# Mutating a minibinder against a VapC family toxin

The target is a type II toxin-antitoxin system VapC family toxin from a Candidatus Woesearchaeota archaeon.

Target sequence: MRYCLDSNVIIDMFRGETAIKAKLESMEHYCITPVVLCELFKGAYAAQGKDEAIKLVEAFLHSAELLEFNEHACRLFGQRYASLKQKGKTTQESDLMIACTALSHNCILVTRNTKDFVNVQGLRVISV

Starting binder: FDVDKEQLKRALEFFEYYLKKVEKAFEGEEFKGLSEEEKREKKRQLARLMLLYALQPDLTSSPEEVFKKGVKKVQ

Computed backbone of the complex, before any changes:
Amino acid sequence: MRYCLDSNVIIDMFRGETAIKAKLESMEHYCITPVVLCELFKGAYAAQGKDEAIKLVEAFLHSAELLEFNEHACRLFGQRYASLKQKGKTTQESDLMIACTALSHNCILVTRNTKDFVNVQGLRVISV
Amino acid sequence: FDVDKEQLKRALEFFEYYLKKVEKAFEGEEFKGLSEEEKREKKRQLARLMLLYALQPDLTSSPEEVFKKGVKKVQ
Repeated sequence: MRYCLDSNVIIDMFRGETAIKAKLESMEHYCITPVVLCELFKGAYAAQGKDEAIKLVEAFLHSAELLEFNEHACRLFGQRYASLKQKGKTTQESDLMIACTALSHNCILVTRNTKDFVNVQGLRVISV
Repeated sequence: FDVDKEQLKRALEFFEYYLKKVEKAFEGEEFKGLSEEEKREKKRQLARLMLLYALQPDLTSSPEEVFKKGVKKVQ
């Protein structure tokens, strides 16, 4: 199984949370999206311990596959955006980009908040 | 990015130690027969195990024993 991690899961990993550590240890590997990486660096550059936070994001990148936001993901984004609009539903565009990147790579999205992704058709989402 | 700074600093010291060992391990005989793509994936897997340990270390085993178990698990 290919697992794609949302930012909130990674932040809890950085905090050393035991349940998150145990879950991530059970995964053979995990992936992240470019949008998630943007969110991690955005947080790191704003942190009080900026130098250490940046180094931690860089260290994390040694442990994770960085998925491509490829043409397939972009087409899915357009399709899913139009579908949600027709149904009168909304999803943050950054979350939709994360979701469509994961979907294009046949990943299971791992998040602390599955409600953010409930309206994305075809996406398998688990919480931790 | 609300992470305890001293915990983070200790984790980075552990991980820097392991990263050097990870890089050296893939120069050795243990992984000689692998393609470059296979080496990249196994290096990532080993780095994952070491980072997870570094963020919450279990002091019942020596750092060297932890690394050797990681190498075996990735092989």

Every structure and outcome here is a computed prediction, untested in the lab.

## Step 1: Q7T and R48W

Do Q7T and R48W compromise binding?

Result: Yes, predicted binding suffers.

In the binder's second helix, Arg48 hydrogen-bonds to the backbone of target Leu24, Met27 and Glu28. Tryptophan trades those bonds for hydrophobic packing and a bond to target Tyr30, apparently a poor exchange, though Q7T also removes a glancing contact with target Arg15. The starting binder remains the reference, the best design so far, on which each step builds.

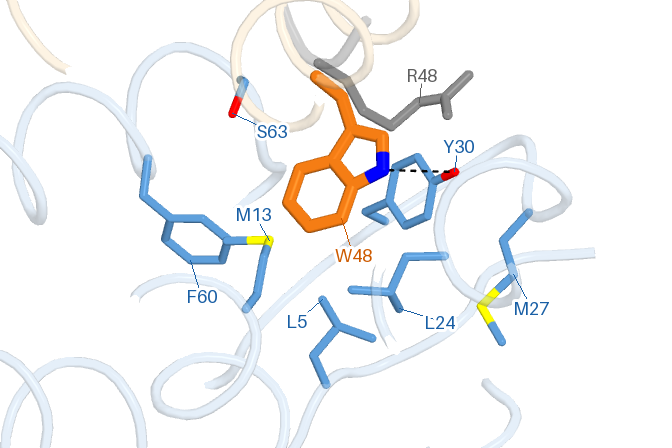
R48W, with the old side chain gray, the new one orange and target residues, including Leu24, Met27 and Tyr30, blue. Throughout, dashed lines are the polar contacts of just the one model drawn; a bond that most other predictions lack is treated as absent in the text.

## Step 2: V22A

Is the V22A variant going to bind the target worse?

Result: No, it is predicted to bind better, and becomes the reference.

Neither valine nor alanine at this first-helix position makes lasting contact with the target, so the benefit is probably indirect. Elsewhere, binder Ala47 gains target Ser63, binder Leu49 meets target Glu25, and binder Gln56 moves its hydrogen bond from target Thr18 to Lys21.

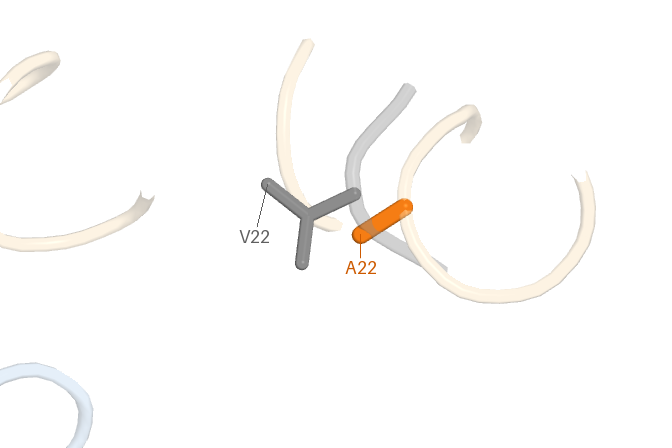
V22A, with no target residue near enough to draw.

## Step 3: L8I and L52R

L8I with L52R: keep or toss?

Result: Toss; predicted binding worsens sharply.

Binder Leu52 nestles among target Met13, Lys21, Leu24 and Glu25. Arginine forms a salt bridge with that glutamate but abandons the rest. Binder Ile8 keeps target Glu52 and adds Leu56, so the packing lost at position 52 is the likelier cause.

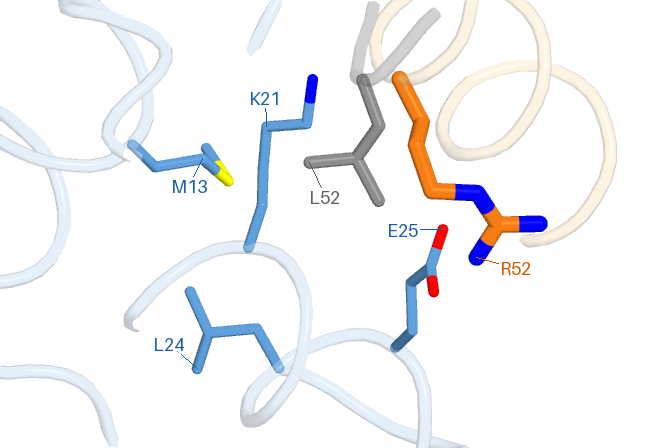
L52R beside target Met13, Lys21, Leu24 and Glu25.

## Step 4: F15W

What is the verdict on F15W: tighter, looser or the same?

Result: Looser in the prediction, so Phe15 stays.

From the binder's first helix, either ring rests against target Ala59 and His62. The bulkier tryptophan may shift its surroundings: binder Ala47 loses target His62, and binder Gln56 loses its hydrogen bond to target Lys21.

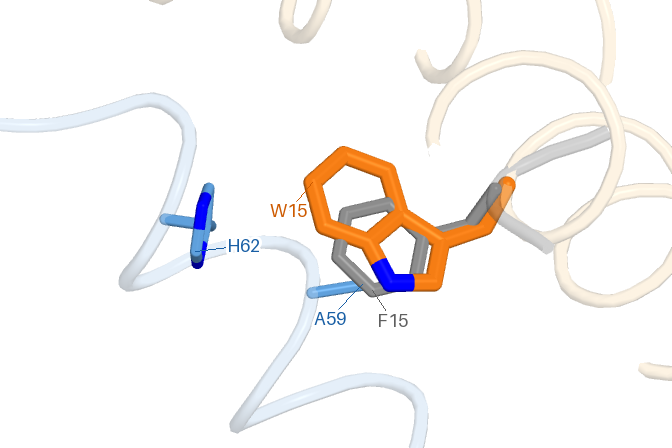
F15W beside target Ala59 and His62.

## Step 5: R44V

What does R44V do to affinity?

Result: It lowers predicted affinity and is dropped.

Arg44, in the binder's second helix, stretches along target Ser63, Ala64 and Glu65. Valine touches only the serine, suggesting that this short, branched side chain lacks the reach needed here.

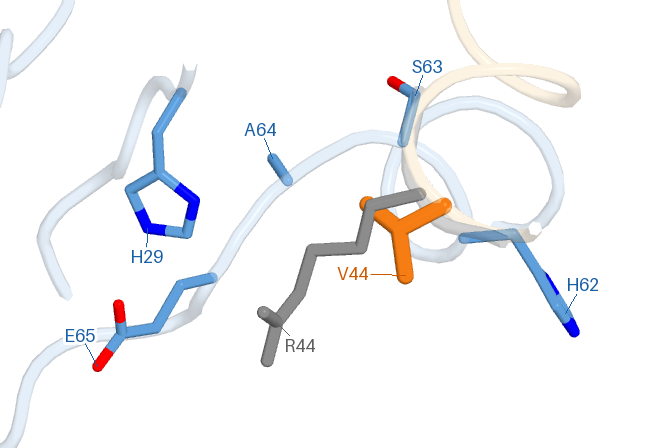
R44V near target Ser63, Ala64 and Glu65.

## Step 6: R44L

Does R44L give the target a stronger partner than the reference?

Result: No, the prediction is an equivalent one, and Arg44 stays.

Leucine gives up arginine's contacts but reaches target His62, while binder Arg48 gains bonds to the backbone of target Glu28 and Ser63. Positive charge therefore seems dispensable at position 44, and leucine's extra length may explain its advantage over valine.

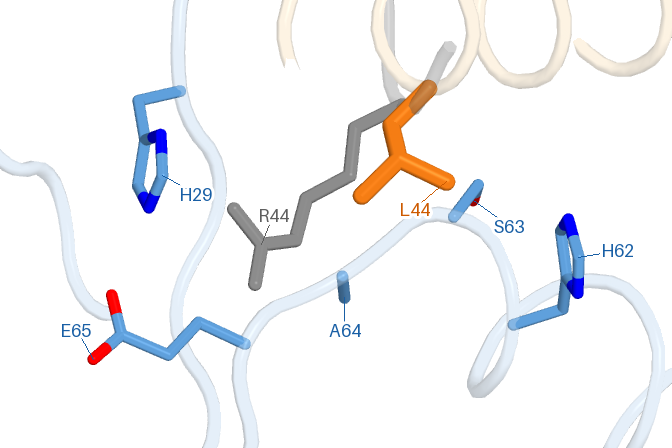
R44L near target His62, Ser63 and Glu65.

## Step 7: V3A and L8P

Is binding compromised by V3A and L8P?

Result: Yes, modelled binding is severely compromised, and both are discarded.

Val3, in the binder's opening loop, leans on target Phe14; alanine merely grazes target Gln48 and Gly49. Proline removes binder Leu8's contact with target Glu52 and may distort the first helix. Binder Phe1 also loses target Ile11 and Val57, suggesting that this whole end is unsettled.

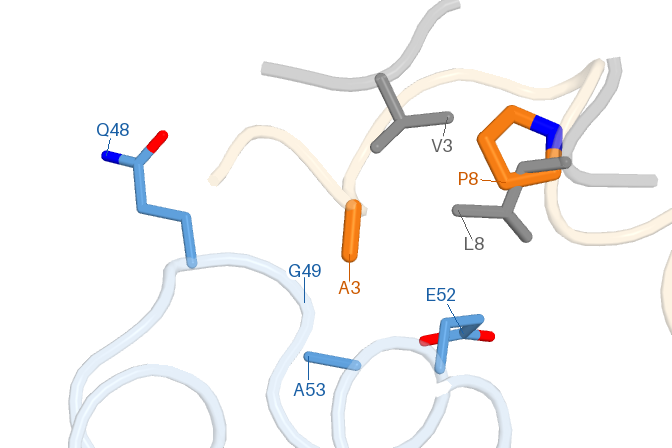
V3A and L8P near target Gln48, Gly49, Glu52 and Ala53, with the old binder overlaid on the new pose.

## Step 8: A47M and Y53E

Will the variant with A47M and Y53E bind worse?

Result: No, better, according to the prediction. Both enter the reference.

In the binder's second helix, Met47 offers target His62 and Ser63 more surface than alanine does. Binder Tyr53 only brushes target Lys21 and Glu25, whereas glutamate forms a salt bridge with the lysine, despite Glu25's like charge nearby. Either mutation, or both, could supply the gain.

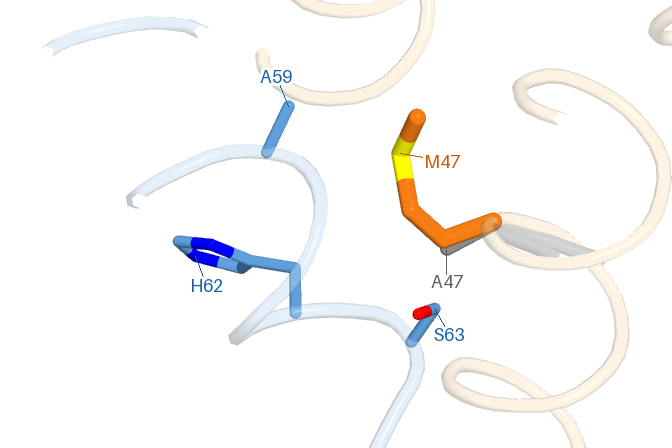
A47M beside target Ala59, His62 and Ser63.

## Step 9: Y18L and M47Y

Y18L plus M47Y: keep or toss, binding-wise?

Result: Toss; computed binding is far worse.

Tyr18, in the binder's first helix, touches target His62, which leucine fails to do. Binder Tyr47 retains target His62 and Ser63, but its rigid ring may fit less comfortably than flexible methionine. The two effects cannot be separated.

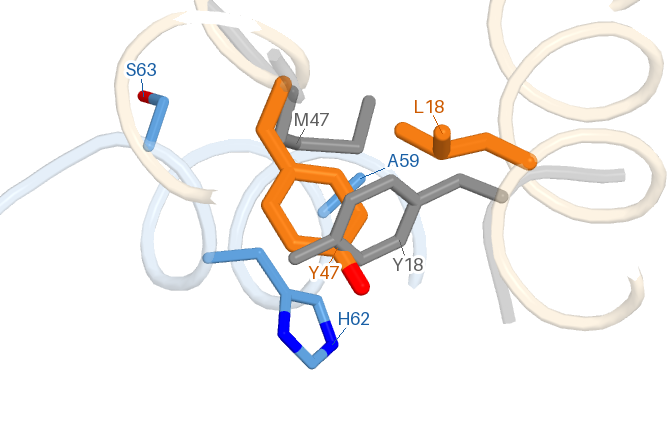
M47Y and Y18L near target Ala59, His62 and Ser63.

## Step 10: Y18W and R48N

Is binding tighter, looser or the same with Y18W and R48N?

Result: Much looser, as modelled, so neither is kept.

Binder Trp18 loses target His62. Binder Asn48 hydrogen-bonds to target Tyr30 but gives up arginine's bond to the backbone of target Met27. As in step 1, that backbone bonding looks valuable, although a second mutation again clouds the cause.

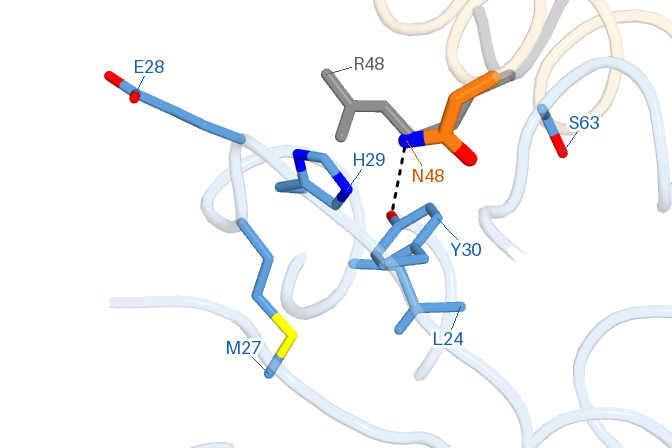
R48N near target Met27, Tyr30 and Ser63.

## Step 11: L19I

How does L19I affect affinity for the target?

Result: It leaves predicted affinity about unchanged, and Leu19 stays.

Both isomers reach target His62 from the binder's first helix. Binder Leu51 loses target Ala59 at no evident cost.

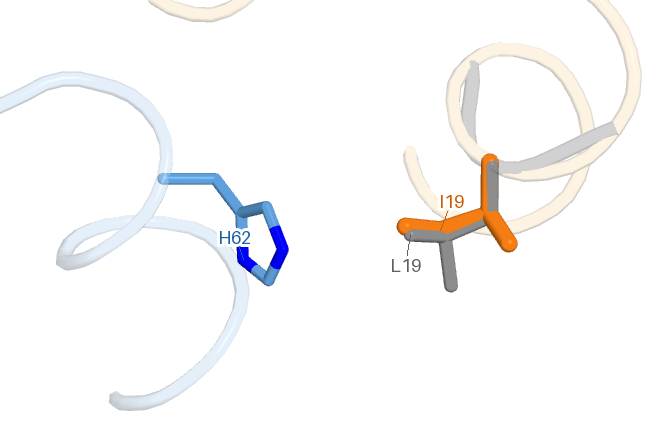
L19I beside target His62.

## Step 12: L19M

Does L19M make a stronger partner than the reference?

Result: No, a roughly equivalent one is expected, so the reference stands.

Methionine also preserves the contact with target His62. Binder position 19 seems to accept medium-sized hydrophobic side chains of different shapes.

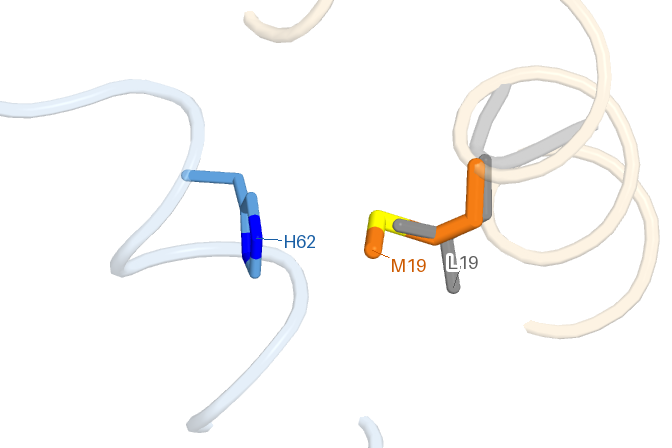
L19M beside target His62.

## Step 13: F15N and E41M

Do F15N and E41M compromise binding?

Result: No, predicted binding is about the same; neither is carried forward.

Binder Asn15 keeps target Ala59 but loses Glu58 and His62. In the binder's second helix, Met41 touches target His29 without glutamate's hydrogen bond. Either these losses matter little or something offsets them, perhaps binder Met47's new contact with target Ala59.

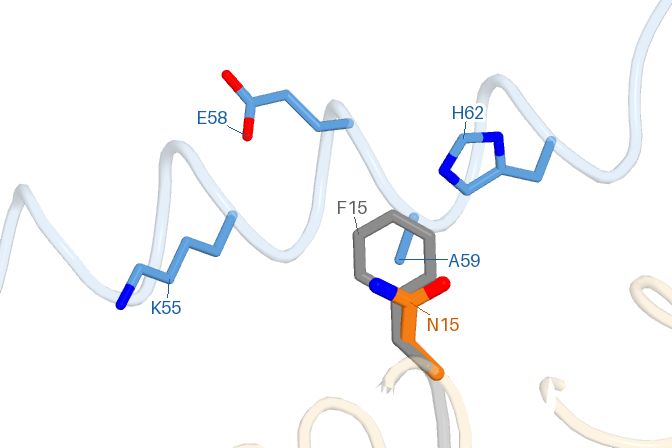
F15N near target Glu58, Ala59 and His62.

## Step 14: F15M and Q56E

Is the variant with F15M and Q56E going to bind worse?

Result: Yes, far worse in the prediction, and it is set aside.

Binder Met15 exchanges target His62 for Lys55. In the loop after the binder's second helix, Glu56 forms a salt bridge with target Lys21, which binder Glu53 loses, but also approaches target Glu25. Repulsion there may hurt, though F15M could contribute too.

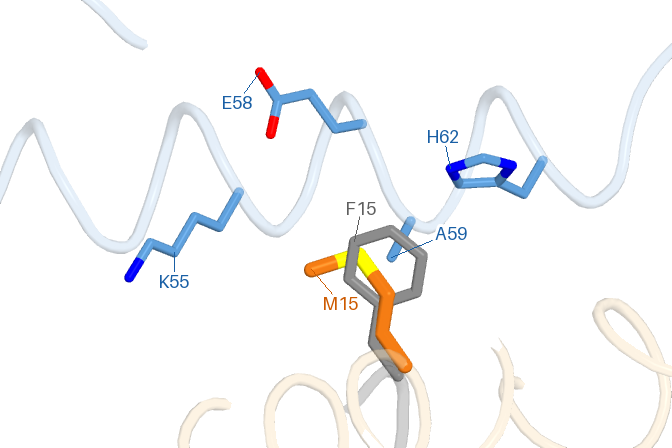
F15M near target Lys55, Glu58, Ala59 and His62.

## Step 15: E41K and Q56D

E41K with Q56D: keep or toss?

Result: Keep; predicted binding improves, making this the reference.

Binder Asp56 retains glutamine's packing against target Lys21 and adds a salt bridge. Shorter than glutamate, it shows no close approach to target Glu25. Binder Glu53 loses both its own bridge and its unfavorable proximity to that acid. Binder Lys41 gives up target His29, so Asp56 is the more obvious explanation, though the pair does not prove it.

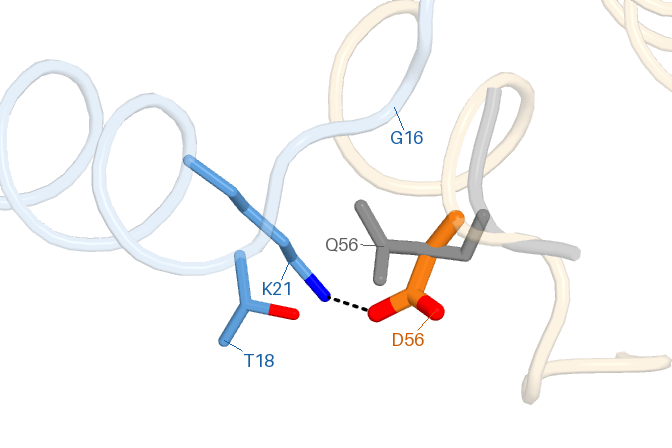
Q56D near target Gly16, Thr18 and Lys21.

## Step 16: D56L

What is the verdict on D56L: tighter, looser or the same?

Result: Far looser, as computed, so Asp56 stays.

Leucine touches target Thr18 and Lys21 and makes a backbone hydrogen bond to the lysine, but cannot pair with its charge. Binder Glu53 regains that salt bridge without rescuing the design. This single mutation supports the value of aspartate at position 56.

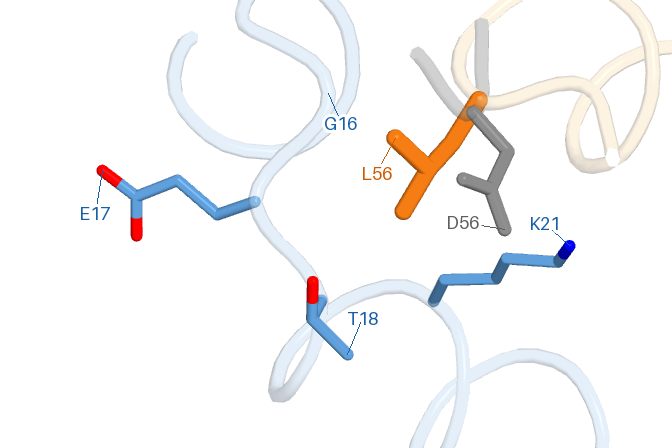
D56L near target Thr18 and Lys21.

## Step 17: L51R and L52M

What do L51R and L52M do to affinity?

Result: They lower predicted affinity greatly and are rejected.

In the reference, binder Leu51 sits against target Met13, Ala59 and Phe60, and binder Leu52 shares that methionine. The variant cannot be placed reliably on the target, so its contacts are unknown. Forcing arginine's charge into a hydrophobic patch is a plausible cause, but L52M may share the blame.

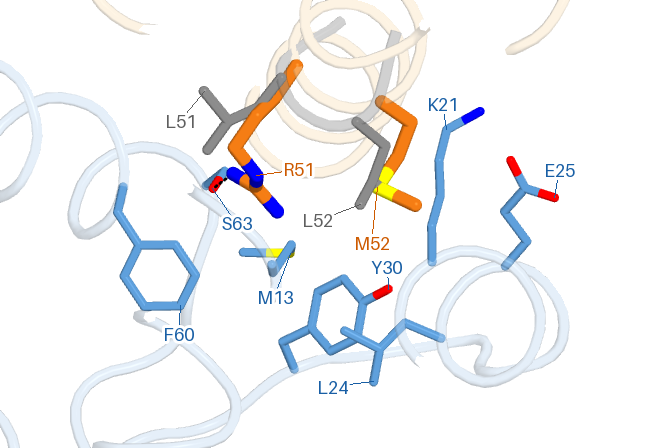
L51R and L52M with target residues including Met13, Leu24 and Phe60.

## The final design

The best design comes from step 15 and carries V22A, E41K, A47M, Y53E and Q56D. It is predicted to bind far better than the starting binder, with a confidently modelled interface.

Final sequence: FDVDKEQLKRALEFFEYYLKKAEKAFEGEEFKGLSEEEKRKKKRQLMRLMLLEALDPDLTSSPEEVFKKGVKKVQ

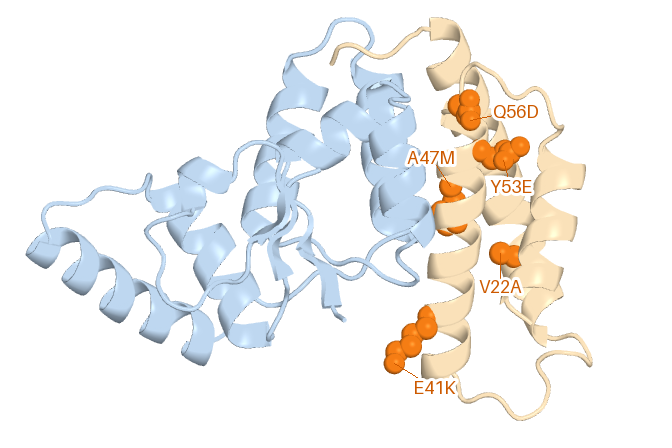
The final complex, with the target pale blue, the binder pale orange and the mutated side chains as orange spheres.

## What this target wants from a binder

The predictions favor a hydrophobic core. Binder Phe1 and Val3 cover target Phe14 and Leu56, binder Leu8 and Leu12 lie along target Glu52 and Leu56, and binder Leu51, Leu52 and Leu55 gather around target Met13.

Around that core, they favor well-placed polar groups: binder Arg48 bonding to the backbone near target Met27, and binder Asp56 pairing with target Lys21 while avoiding Glu25.

Near target His62, the favored binder combination is Phe15, Tyr18 and Met47. Position 19 accepts leucine, isoleucine or methionine, and position 44 accepts arginine or leucine. Away from the interface, alanine beats valine at 22.

In the binder, the predictions argue directly against Trp15, Val44 and Leu56. Less certainly, since these mutations come in pairs, they discourage shrinking Val3, putting proline at 8, replacing Tyr18 or Arg48, and introducing tyrosine at 47, glutamate at 56 or arginine at 51 or 52.